Q: The target is a YbgC/FadM family acyl-CoA thioesterase from Eubacteriales.

Target sequence: MEIKPYLRRPQFYETDGMSIIWHGNYVRWMEEARTDFMDQLGFPYSRAVEAGIDFALTDISCKYRAMTRFGEELAITVFIRRLSPAKLELGYEMREASTGELKAEGTSGHFFYDRAKGRPVALKKALPEVYRLLEALTTPD

Starting minibinder sequence: GPNGHLMTPADHNQLVREGKALYRRLRRGLDKEETIDRVFEAIEARAALYDDPNIEDKVFDVQADLLDAAEEIEAAR

The predicted pose of the binder on its target:
């Protein structure tokens, strides 16, 4: 299974009015990329909601490496930093699509939550097929 | 202690350690699911002693770590 980067073209309303992208947008773009990542796995967020399982966000971080300007396009790569039965940690690399220049990088931490029980749940038990898909992405060939 | 203060990262780690010990004790006489339920209830009872506006989310984080710990304990059996 190959996961493609999420391509994002910053819009003018996402700038500071001077063509520089405002830093807060990186967090939103990480969320968009995470959604796209799950879509590519065949497990869109709508299916998680239907199954009653949330990927609850516990923390998110972003390190800014270079300015992103209006007119550039970002390629955002999402990868798994850590996976356990009850938790998931994602990493993000945000690069200018044509040059590869690193603009930002981030992480997000999650636990799996069962809405019906109102408690954390092991994904391995609740959605074993999804867990196996994620697990396959953490094992190098 | 939990007397009227926020739950710290050190408190989190202590609760995970205590929850693991409780899991091992109860698992000798209960199945996995009932043991998890009892451990979760114990953590919730301990959480009531904190004065922390984010206590519900912090309890969930401890419980998630205990689910991982339970899997490790079961794998070693």
């Amino acid at each position: 299974m190959e996961i493609k980067p999420y391509l994002r073209r910053p819009q003018f309303y996402e700038t500071d009015g001077m063509s520089i992208i405002w830093h807060g947008n990186y967090v939103r773009w990480m969320e968009e990329a995470r959604t796209d990542f799950m879509d590519q796995l065949g497990f869109p967020y709508s299916r998680a909601v239907e199954a009653g399982i949330d990927f609850a966000l516990t923390d998110i971080s972003c390190k800014y490496r270079a300015m992103t300007r209006f007119g550039e396009e970002l390629a955002i790569t999402v990868f798994i930093r850590r996976l356990s039965p009850a938790k998931l940690e994602l990493g993000y690399e945000m690069r200018e699509a044509s040059t590869g220049e690193l603009k930002a990088e981030g992480t997000s931490g999650h636990f799996f939550y069962d809405r019906a029980k109102g408690r954390p749940v092991a994904l391995k038990k609740a959605l074993p097929e999804v867990y196996r898909l994620l697990e396959a992405l953490t094992t190098p060939d | 202690g939990p007397n009227g203060h926020l739950m710290t990262p050190a408190d989190h780690n202590q609760l995970v350690r205590e929850g693991k010990a409780l899991y091992r004790r109860l698992r000798r006489g209960l199945d996995k699911e009932e043991t998890i339920d009892r451990v979760f209830e114990a953590i919730e009872a301990r959480a009531a002693l904190y004065d922390d506006p984010n206590i519900e989310d912090k309890v969930f984080d401890v419980q998630a770590d205990l689910l991982d710990a339970a899997e490790e304990i079961e794998a070693a059996r």

A: All structures and changes in binding here are computed predictions, not laboratory measurements.

Q: With arginine in place of the binder's Asp37, is it predicted to hold the target more firmly?

A: No, far less firmly, so the starting design remains the parent. Asp37, on the binder's second helix, forms a salt bridge with Arg119 in a target strand. The mutant cannot be placed reliably on the target, plausibly because the reversal removes that arginine's only acidic partner.

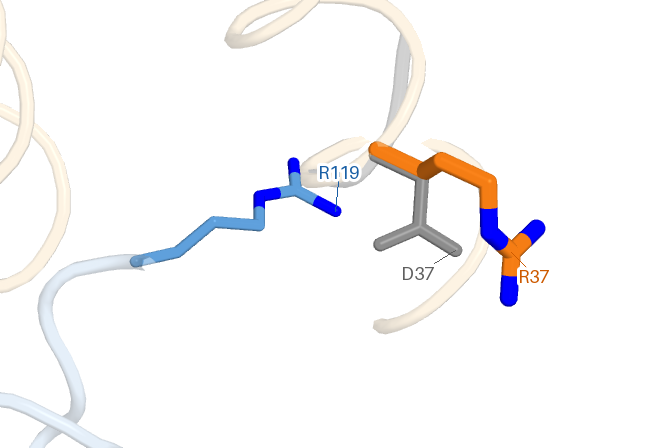
Arginine in place of Asp37, overlaid on the parent's pose near target Arg119, with the old side chain gray, the new one orange and target residues blue. Throughout, dashed lines are the polar contacts of just the one model drawn; a bond that most other predictions lack is treated as absent in the text.

Q: How do aspartates in place of Glu41 and Glu71 affect predicted binding strength?

A: It increases, and this mutant becomes the parent. Glu41 has no steady contact, whereas Asp41 pairs with target Arg119, and the binder's Glu44 joins in as Asp37 lets go. On the third helix, Asp71 keeps the contact with target Pro85 and adds a salt bridge to target Lys124. The shorter acids may place their charges better, though neither can be credited alone.

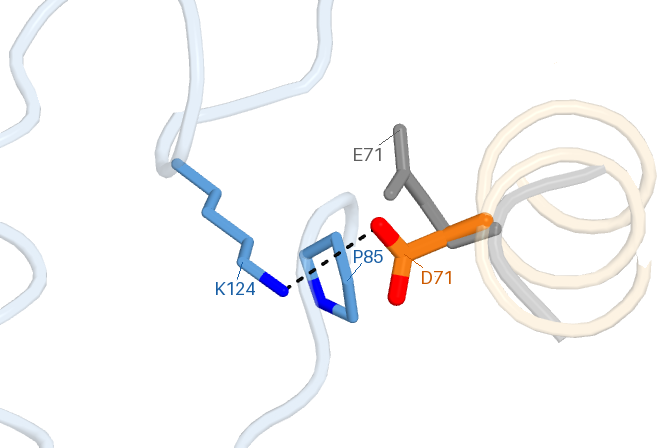
Aspartate in place of Glu71, with target Pro85 and Lys124.

Q: Do glutamine in place of Asp61 and glutamate in place of Asp65 give better predicted affinity than the parent has?

A: No, about equal affinity, and the parent stays. Both aspartates form salt bridges with target Lys87. In the mutant, Gln61 rests against target Thr58 and Glu65 only grazes the lysine. Either those bridges contribute little or the new contact offsets their loss.

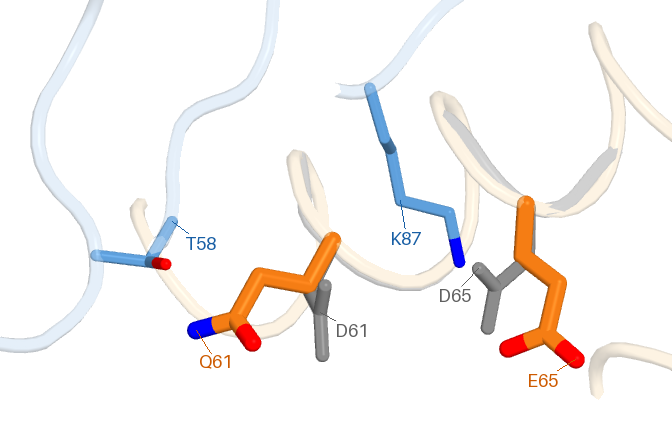
Glutamine in place of Asp61 and glutamate in place of Asp65, with target Thr58 and Lys87.

Q: Good or bad for predicted binding: leucine in place of Phe60?

A: Very bad. Phe60, on the third helix, lies against the target's Phe111, Tyr113 and Pro120. Leucine reaches the same residues, and the binder's Ala64 gains a contact with Pro120, so lost partners do not explain the drop. A broad, flat ring probably fits this patch of rings better than a smaller, branched side chain does.

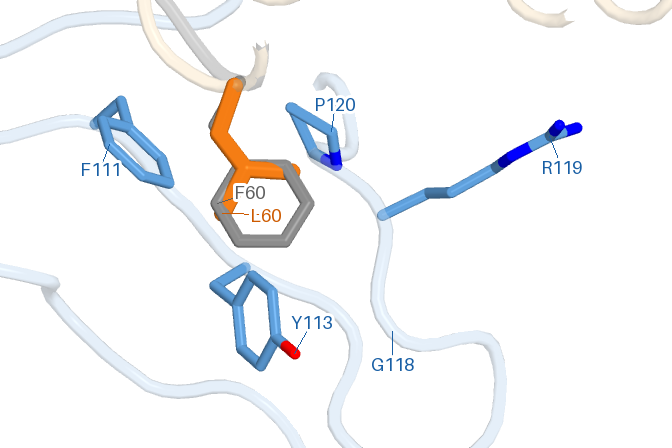
Leucine in place of Phe60, with target Phe111, Tyr113 and Pro120.

Q: True or false: with tyrosine in place of Phe40 and tryptophan in place of Asp41, the mutant is predicted to bind less tightly than the parent.

A: True, far less tightly. In the parent, Phe40 leans on target Arg119 while Asp41 pairs with its charge. The mutant has no dependable pose. Trading the acid for a bulky ring is a possible cause, but the tyrosine's added hydroxyl could also matter.

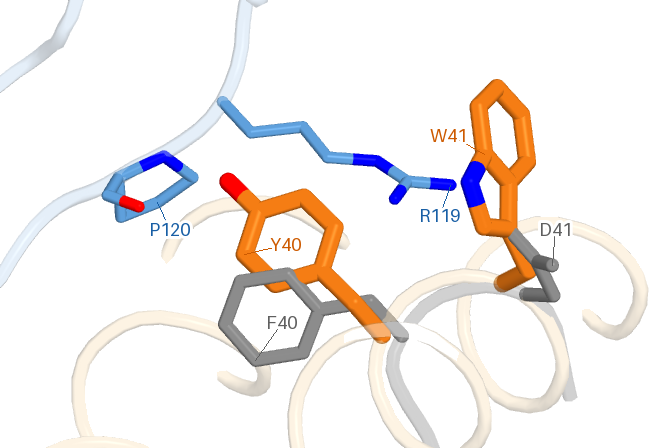
Tyrosine in place of Phe40 and tryptophan in place of Asp41, overlaid on the parent's pose near target Arg119 and Pro120.

Q: Does leucine in place of Phe60, together with methionine in place of Gln63, enhance modelled binding?

A: No, it greatly reduces it. Met63 touches target Pro120 just as glutamine does, and Leu60 again keeps the phenylalanine's partners. Leucine alone already causes a large drop, and methionine does not rescue it.

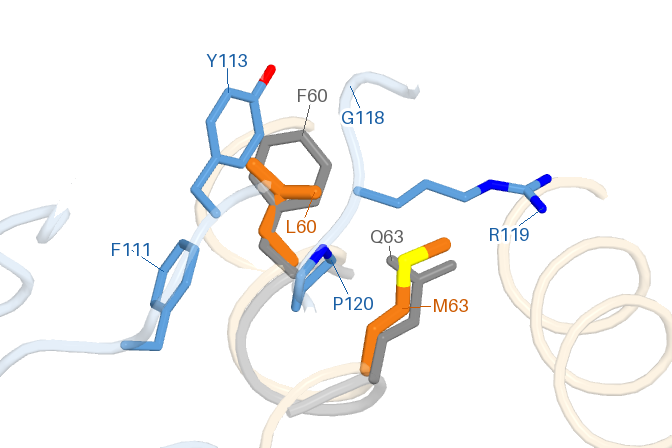
Leucine in place of Phe60 and methionine in place of Gln63, with target Phe111, Tyr113 and Pro120.

Q: With leucine in place of Asp61, is the binder expected to hold on more firmly?

A: Yes, more firmly, and Leu61 is carried forward. It gives up the salt bridge to target Lys87 and settles against Thr58 and Phe111 on the target's strands. A nonpolar side chain seems to gain more from the threonine's methyl group and the aromatic ring than the acid gains from the lysine.

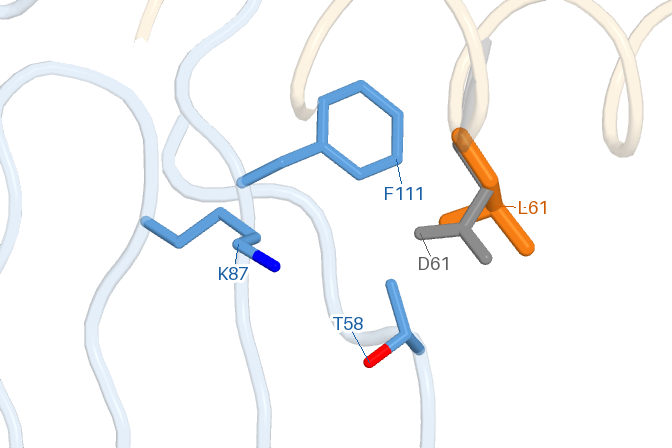
Leucine in place of Asp61, with target Thr58, Lys87 and Phe111.

Q: What do tryptophan in place of Phe60 and methionine in place of Leu67 do to computed binding strength?

A: It decreases. Trp60 keeps the old ring's partners and adds a hydrogen bond to the backbone of target Gly118. Leu67 touches the target's Ala86, Pro120 and Val121, while methionine trades Pro120 for Ala122. The binder's Asp71 also loses its bridge to target Lys124. These losses may outweigh the hydrogen bond and some extra packing by the binder's Ala64, but either mutation could be responsible.

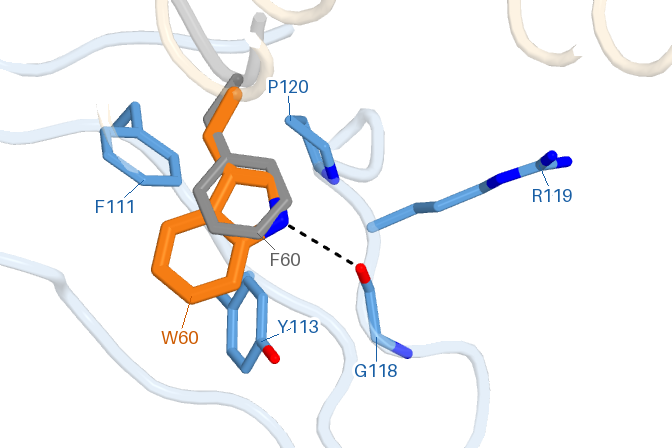
Tryptophan in place of Phe60, with target Phe111, Tyr113, Gly118 and Pro120.

Q: Is predicted affinity better with tryptophan in place of Glu44 and phenylalanine in place of Leu67?

A: No, it is much poorer. Trp44 finds no lasting contact, and target Arg119 loses its bridges to binder positions 41 and 44, regaining only the one to Asp37. Phe67 leaves target Ala86 and reaches Ala122. Both the disturbed charge pairing and the shifted packing may contribute.

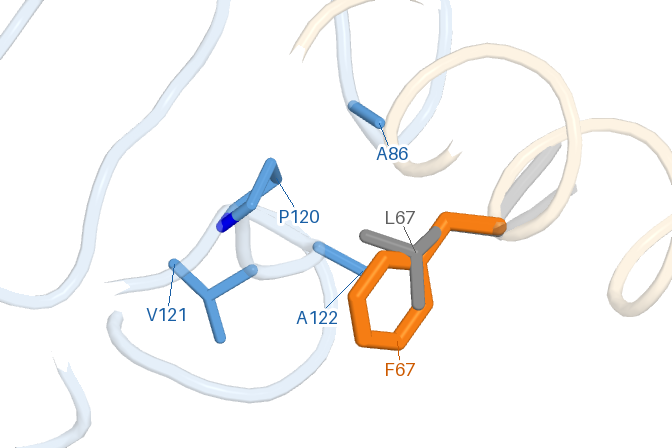
Phenylalanine in place of Leu67, with target Ala86, Pro120, Val121 and Ala122.

Q: Good or bad for modelled binding: valine in place of Lys32 and methionine in place of Asp57?

A: Good, and both pass into the parent. Neither original residue touches the target steadily. Val32 merely brushes target Lys125, while Met57 takes over from Leu61 against target Phe111. The binder's Phe40 also gains packing against target Pro120, and its Asp71 against target Lys124. Flexible, nonpolar methionine suits an aromatic surface, and removing a positive charge near Lys125 may help too, but their shares are unknown.

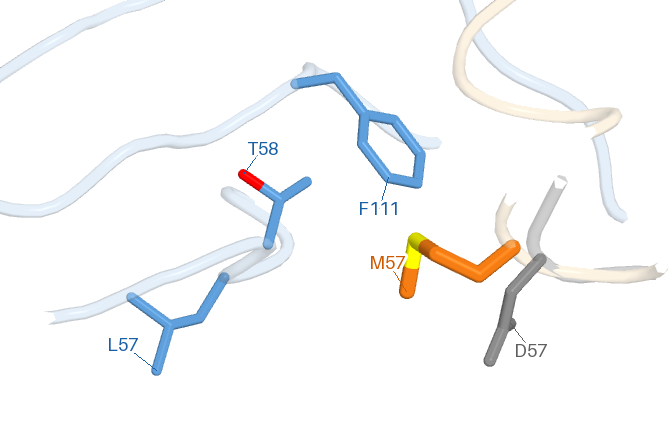
Methionine in place of Asp57, with target Leu57, Thr58 and Phe111.

Q: True or false: tyrosines in place of Phe60 and Asp68 make predicted binding less tight.

A: True, by a wide margin. Tyr60 keeps the phenylalanine's partners. Asp68 hydrogen-bonds to target Ser84 and the backbone of target Ala86, whereas Tyr68 simply lies against Ser84 and Pro85. The binder's Phe40 also slips off target Pro120. Losing the hydrogen bonds is a likely cost, though the hydroxyl at position 60 may be another.

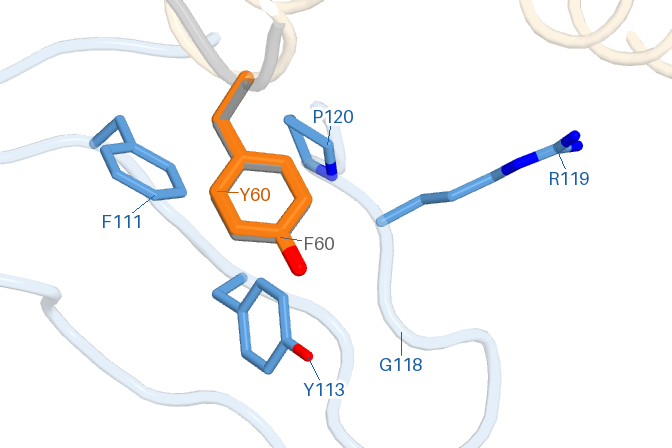
Tyrosine in place of Phe60, with target Phe111, Tyr113 and Pro120.

Q: Does tyrosine in place of Leu67 enhance predicted binding?

A: No, it reduces it. Tyrosine keeps the target's Pro120 and Val121 but exchanges Ala86 for Ala122, while the binder's Asp68 picks up packing against Ala86. Leucine appears better shaped to span the gap between the target's Ala86 loop and Pro120.

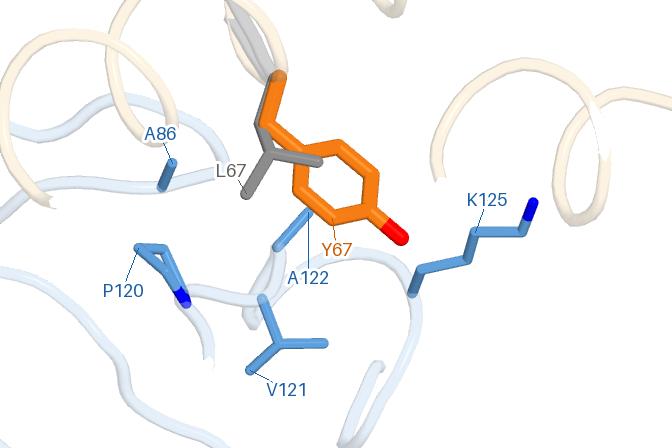
Tyrosine in place of Leu67, with target Ala86, Pro120, Val121, Ala122 and Lys125.

Q: In the current parent, is arginine in place of Asp37 expected to give a firmer hold?

A: No, about as firm as before, so it is not kept. Asp37 now only skims the target's Lys117 and Arg119, and arginine hardly reaches Arg119. The same mutation is very costly in the starting design, probably because Asp37 there supplies the charge pairing that Asp41 and Glu44 provide here.

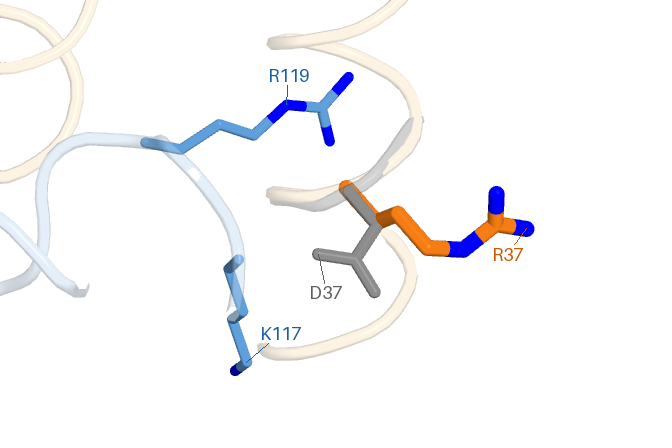
Arginine in place of Asp37, with target Lys117 and Arg119.

Q: How does computed binding strength respond to arginine in place of Phe40 and valine in place of Ala64?

A: It decreases. Phe40 lies against the target's Arg119 and Pro120. Arg40 puts a positive charge beside Arg119, and the bridges from the binder's Asp41 and Glu44 disappear. Val64 keeps alanine's contact with target Lys87 and adds Ala86, Phe111 and Pro120, and the binder's Glu33 pairs with target Lys125. Repulsion plausibly outweighs these gains, although valine's own effect is unknown.

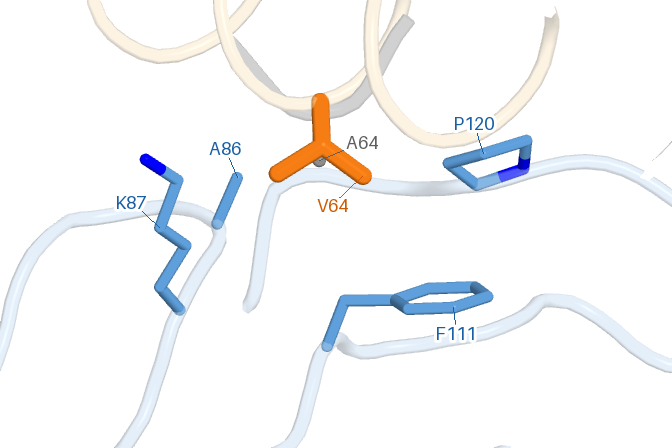
Valine in place of Ala64, with target Ala86, Lys87, Phe111 and Pro120.

Q: Do methionine in place of Phe60 and phenylalanine in place of Leu67 improve on the parent's predicted affinity?

A: No, it is far poorer. Met60 meets the same target residues as Phe60, but has no flat ring to offer them. Phe67 again swaps target Ala86 for Ala122, and the binder's Asp71 loses its packing against target Lys124.

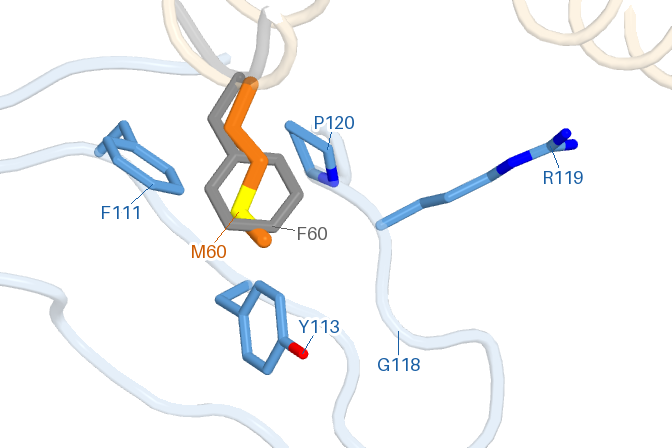
Methionine in place of Phe60, with target Phe111, Tyr113 and Pro120.

Q: Good or bad for predicted binding: phenylalanine in place of Leu67 on its own?

A: Bad, though less so than with Met60 alongside, which suggests that methionine carries its own cost. Like tyrosine, Phe67 gives up target Ala86 for Ala122, and here the binder's Phe40 also loses target Pro120. Since both rings do poorly, their bulk or shape is a likelier cause than tyrosine's hydroxyl.

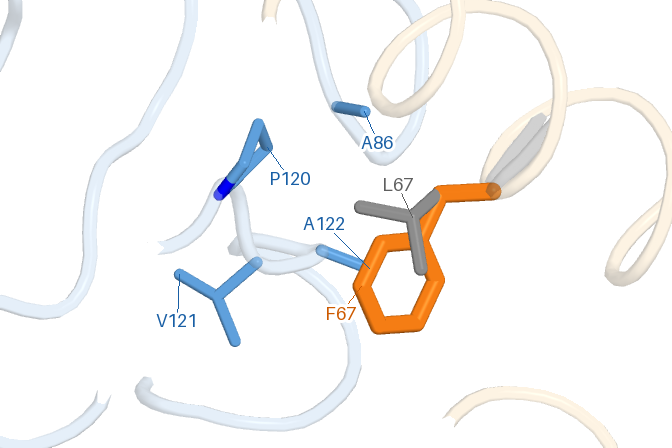
Phenylalanine in place of Leu67, with target Ala86, Pro120, Val121 and Ala122.

Q: Does histidine in place of Phe60, with methionine in place of Leu67, enhance modelled binding?

A: No, it reduces it. His60 keeps the phenylalanine's partners and hydrogen-bonds to the backbone of target Gly118, while Met67 trades target Pro120 for Ala122. The binder's Ala64 and Asp68 gain packing, but its Phe40 and Asp71 lose some. As with tryptophan, the added hydrogen bond does not yield a net gain alongside Met67, and the two mutations cannot be judged separately.

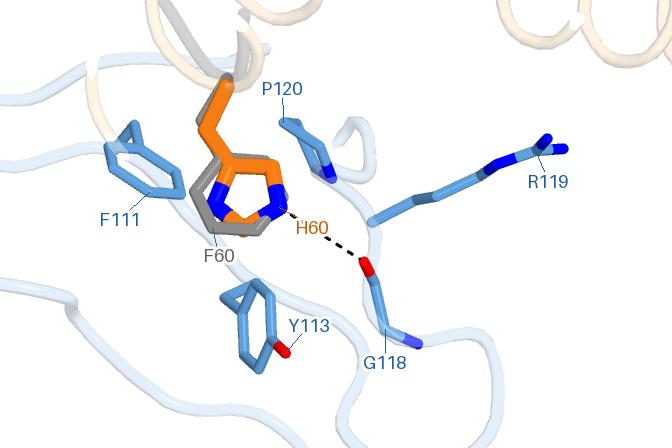
Histidine in place of Phe60, with target Phe111, Tyr113, Gly118 and Pro120.

Q: Which design ranks best overall?

A: The one with valine in place of Lys32, aspartate in place of Glu41, methionine in place of Asp57, leucine in place of Asp61 and aspartate in place of Glu71. It is predicted to bind far better than the starting design, with a confidently modelled interface.

Its sequence: GPNGHLMTPADHNQLVREGKALYRRLRRGLDVEETIDRVFDAIEARAALYDDPNIEMKVFLVQADLLDAADEIEAAR

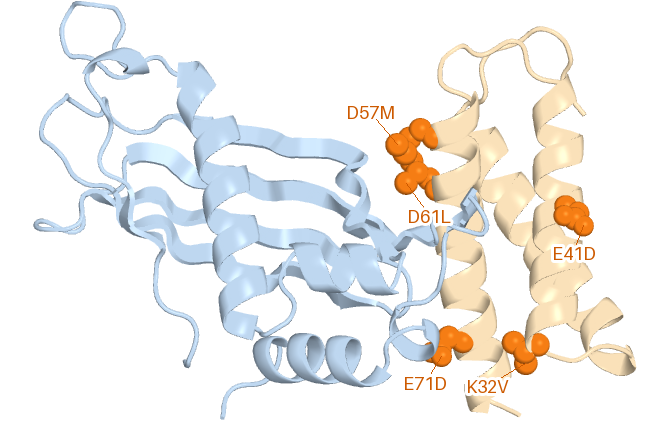
The whole final complex, with the target pale blue, the binder pale orange and side chains that differ from the start as orange spheres.

Q: What does this target want from a binder?

A: The predictions favor a nonpolar center on the binder's third helix. Phe60 covers the target's Phe111, Tyr113 and Pro120, and Leu67 spans the target's Ala86, Pro120 and Val121. Leu61 and Met57 extend that surface over target Thr58 and Phe111, though methionine's benefit is seen only together with Val32.

Around that center they favor acids: Asp41 and Glu44 for target Arg119, with Phe40 packed alongside, Asp68 for target Ser84 and the Ala86 backbone, and Asp71 for target Lys124. Salt bridges to target Lys87 seem less important.

They disfavor leucine or methionine at binder position 60 and aromatic rings at 67. Less certainly, since the evidence comes mostly from paired mutations, they also disfavor a bulky ring at 68, a positive charge at 40, and the removal of acids that pair with target Arg119.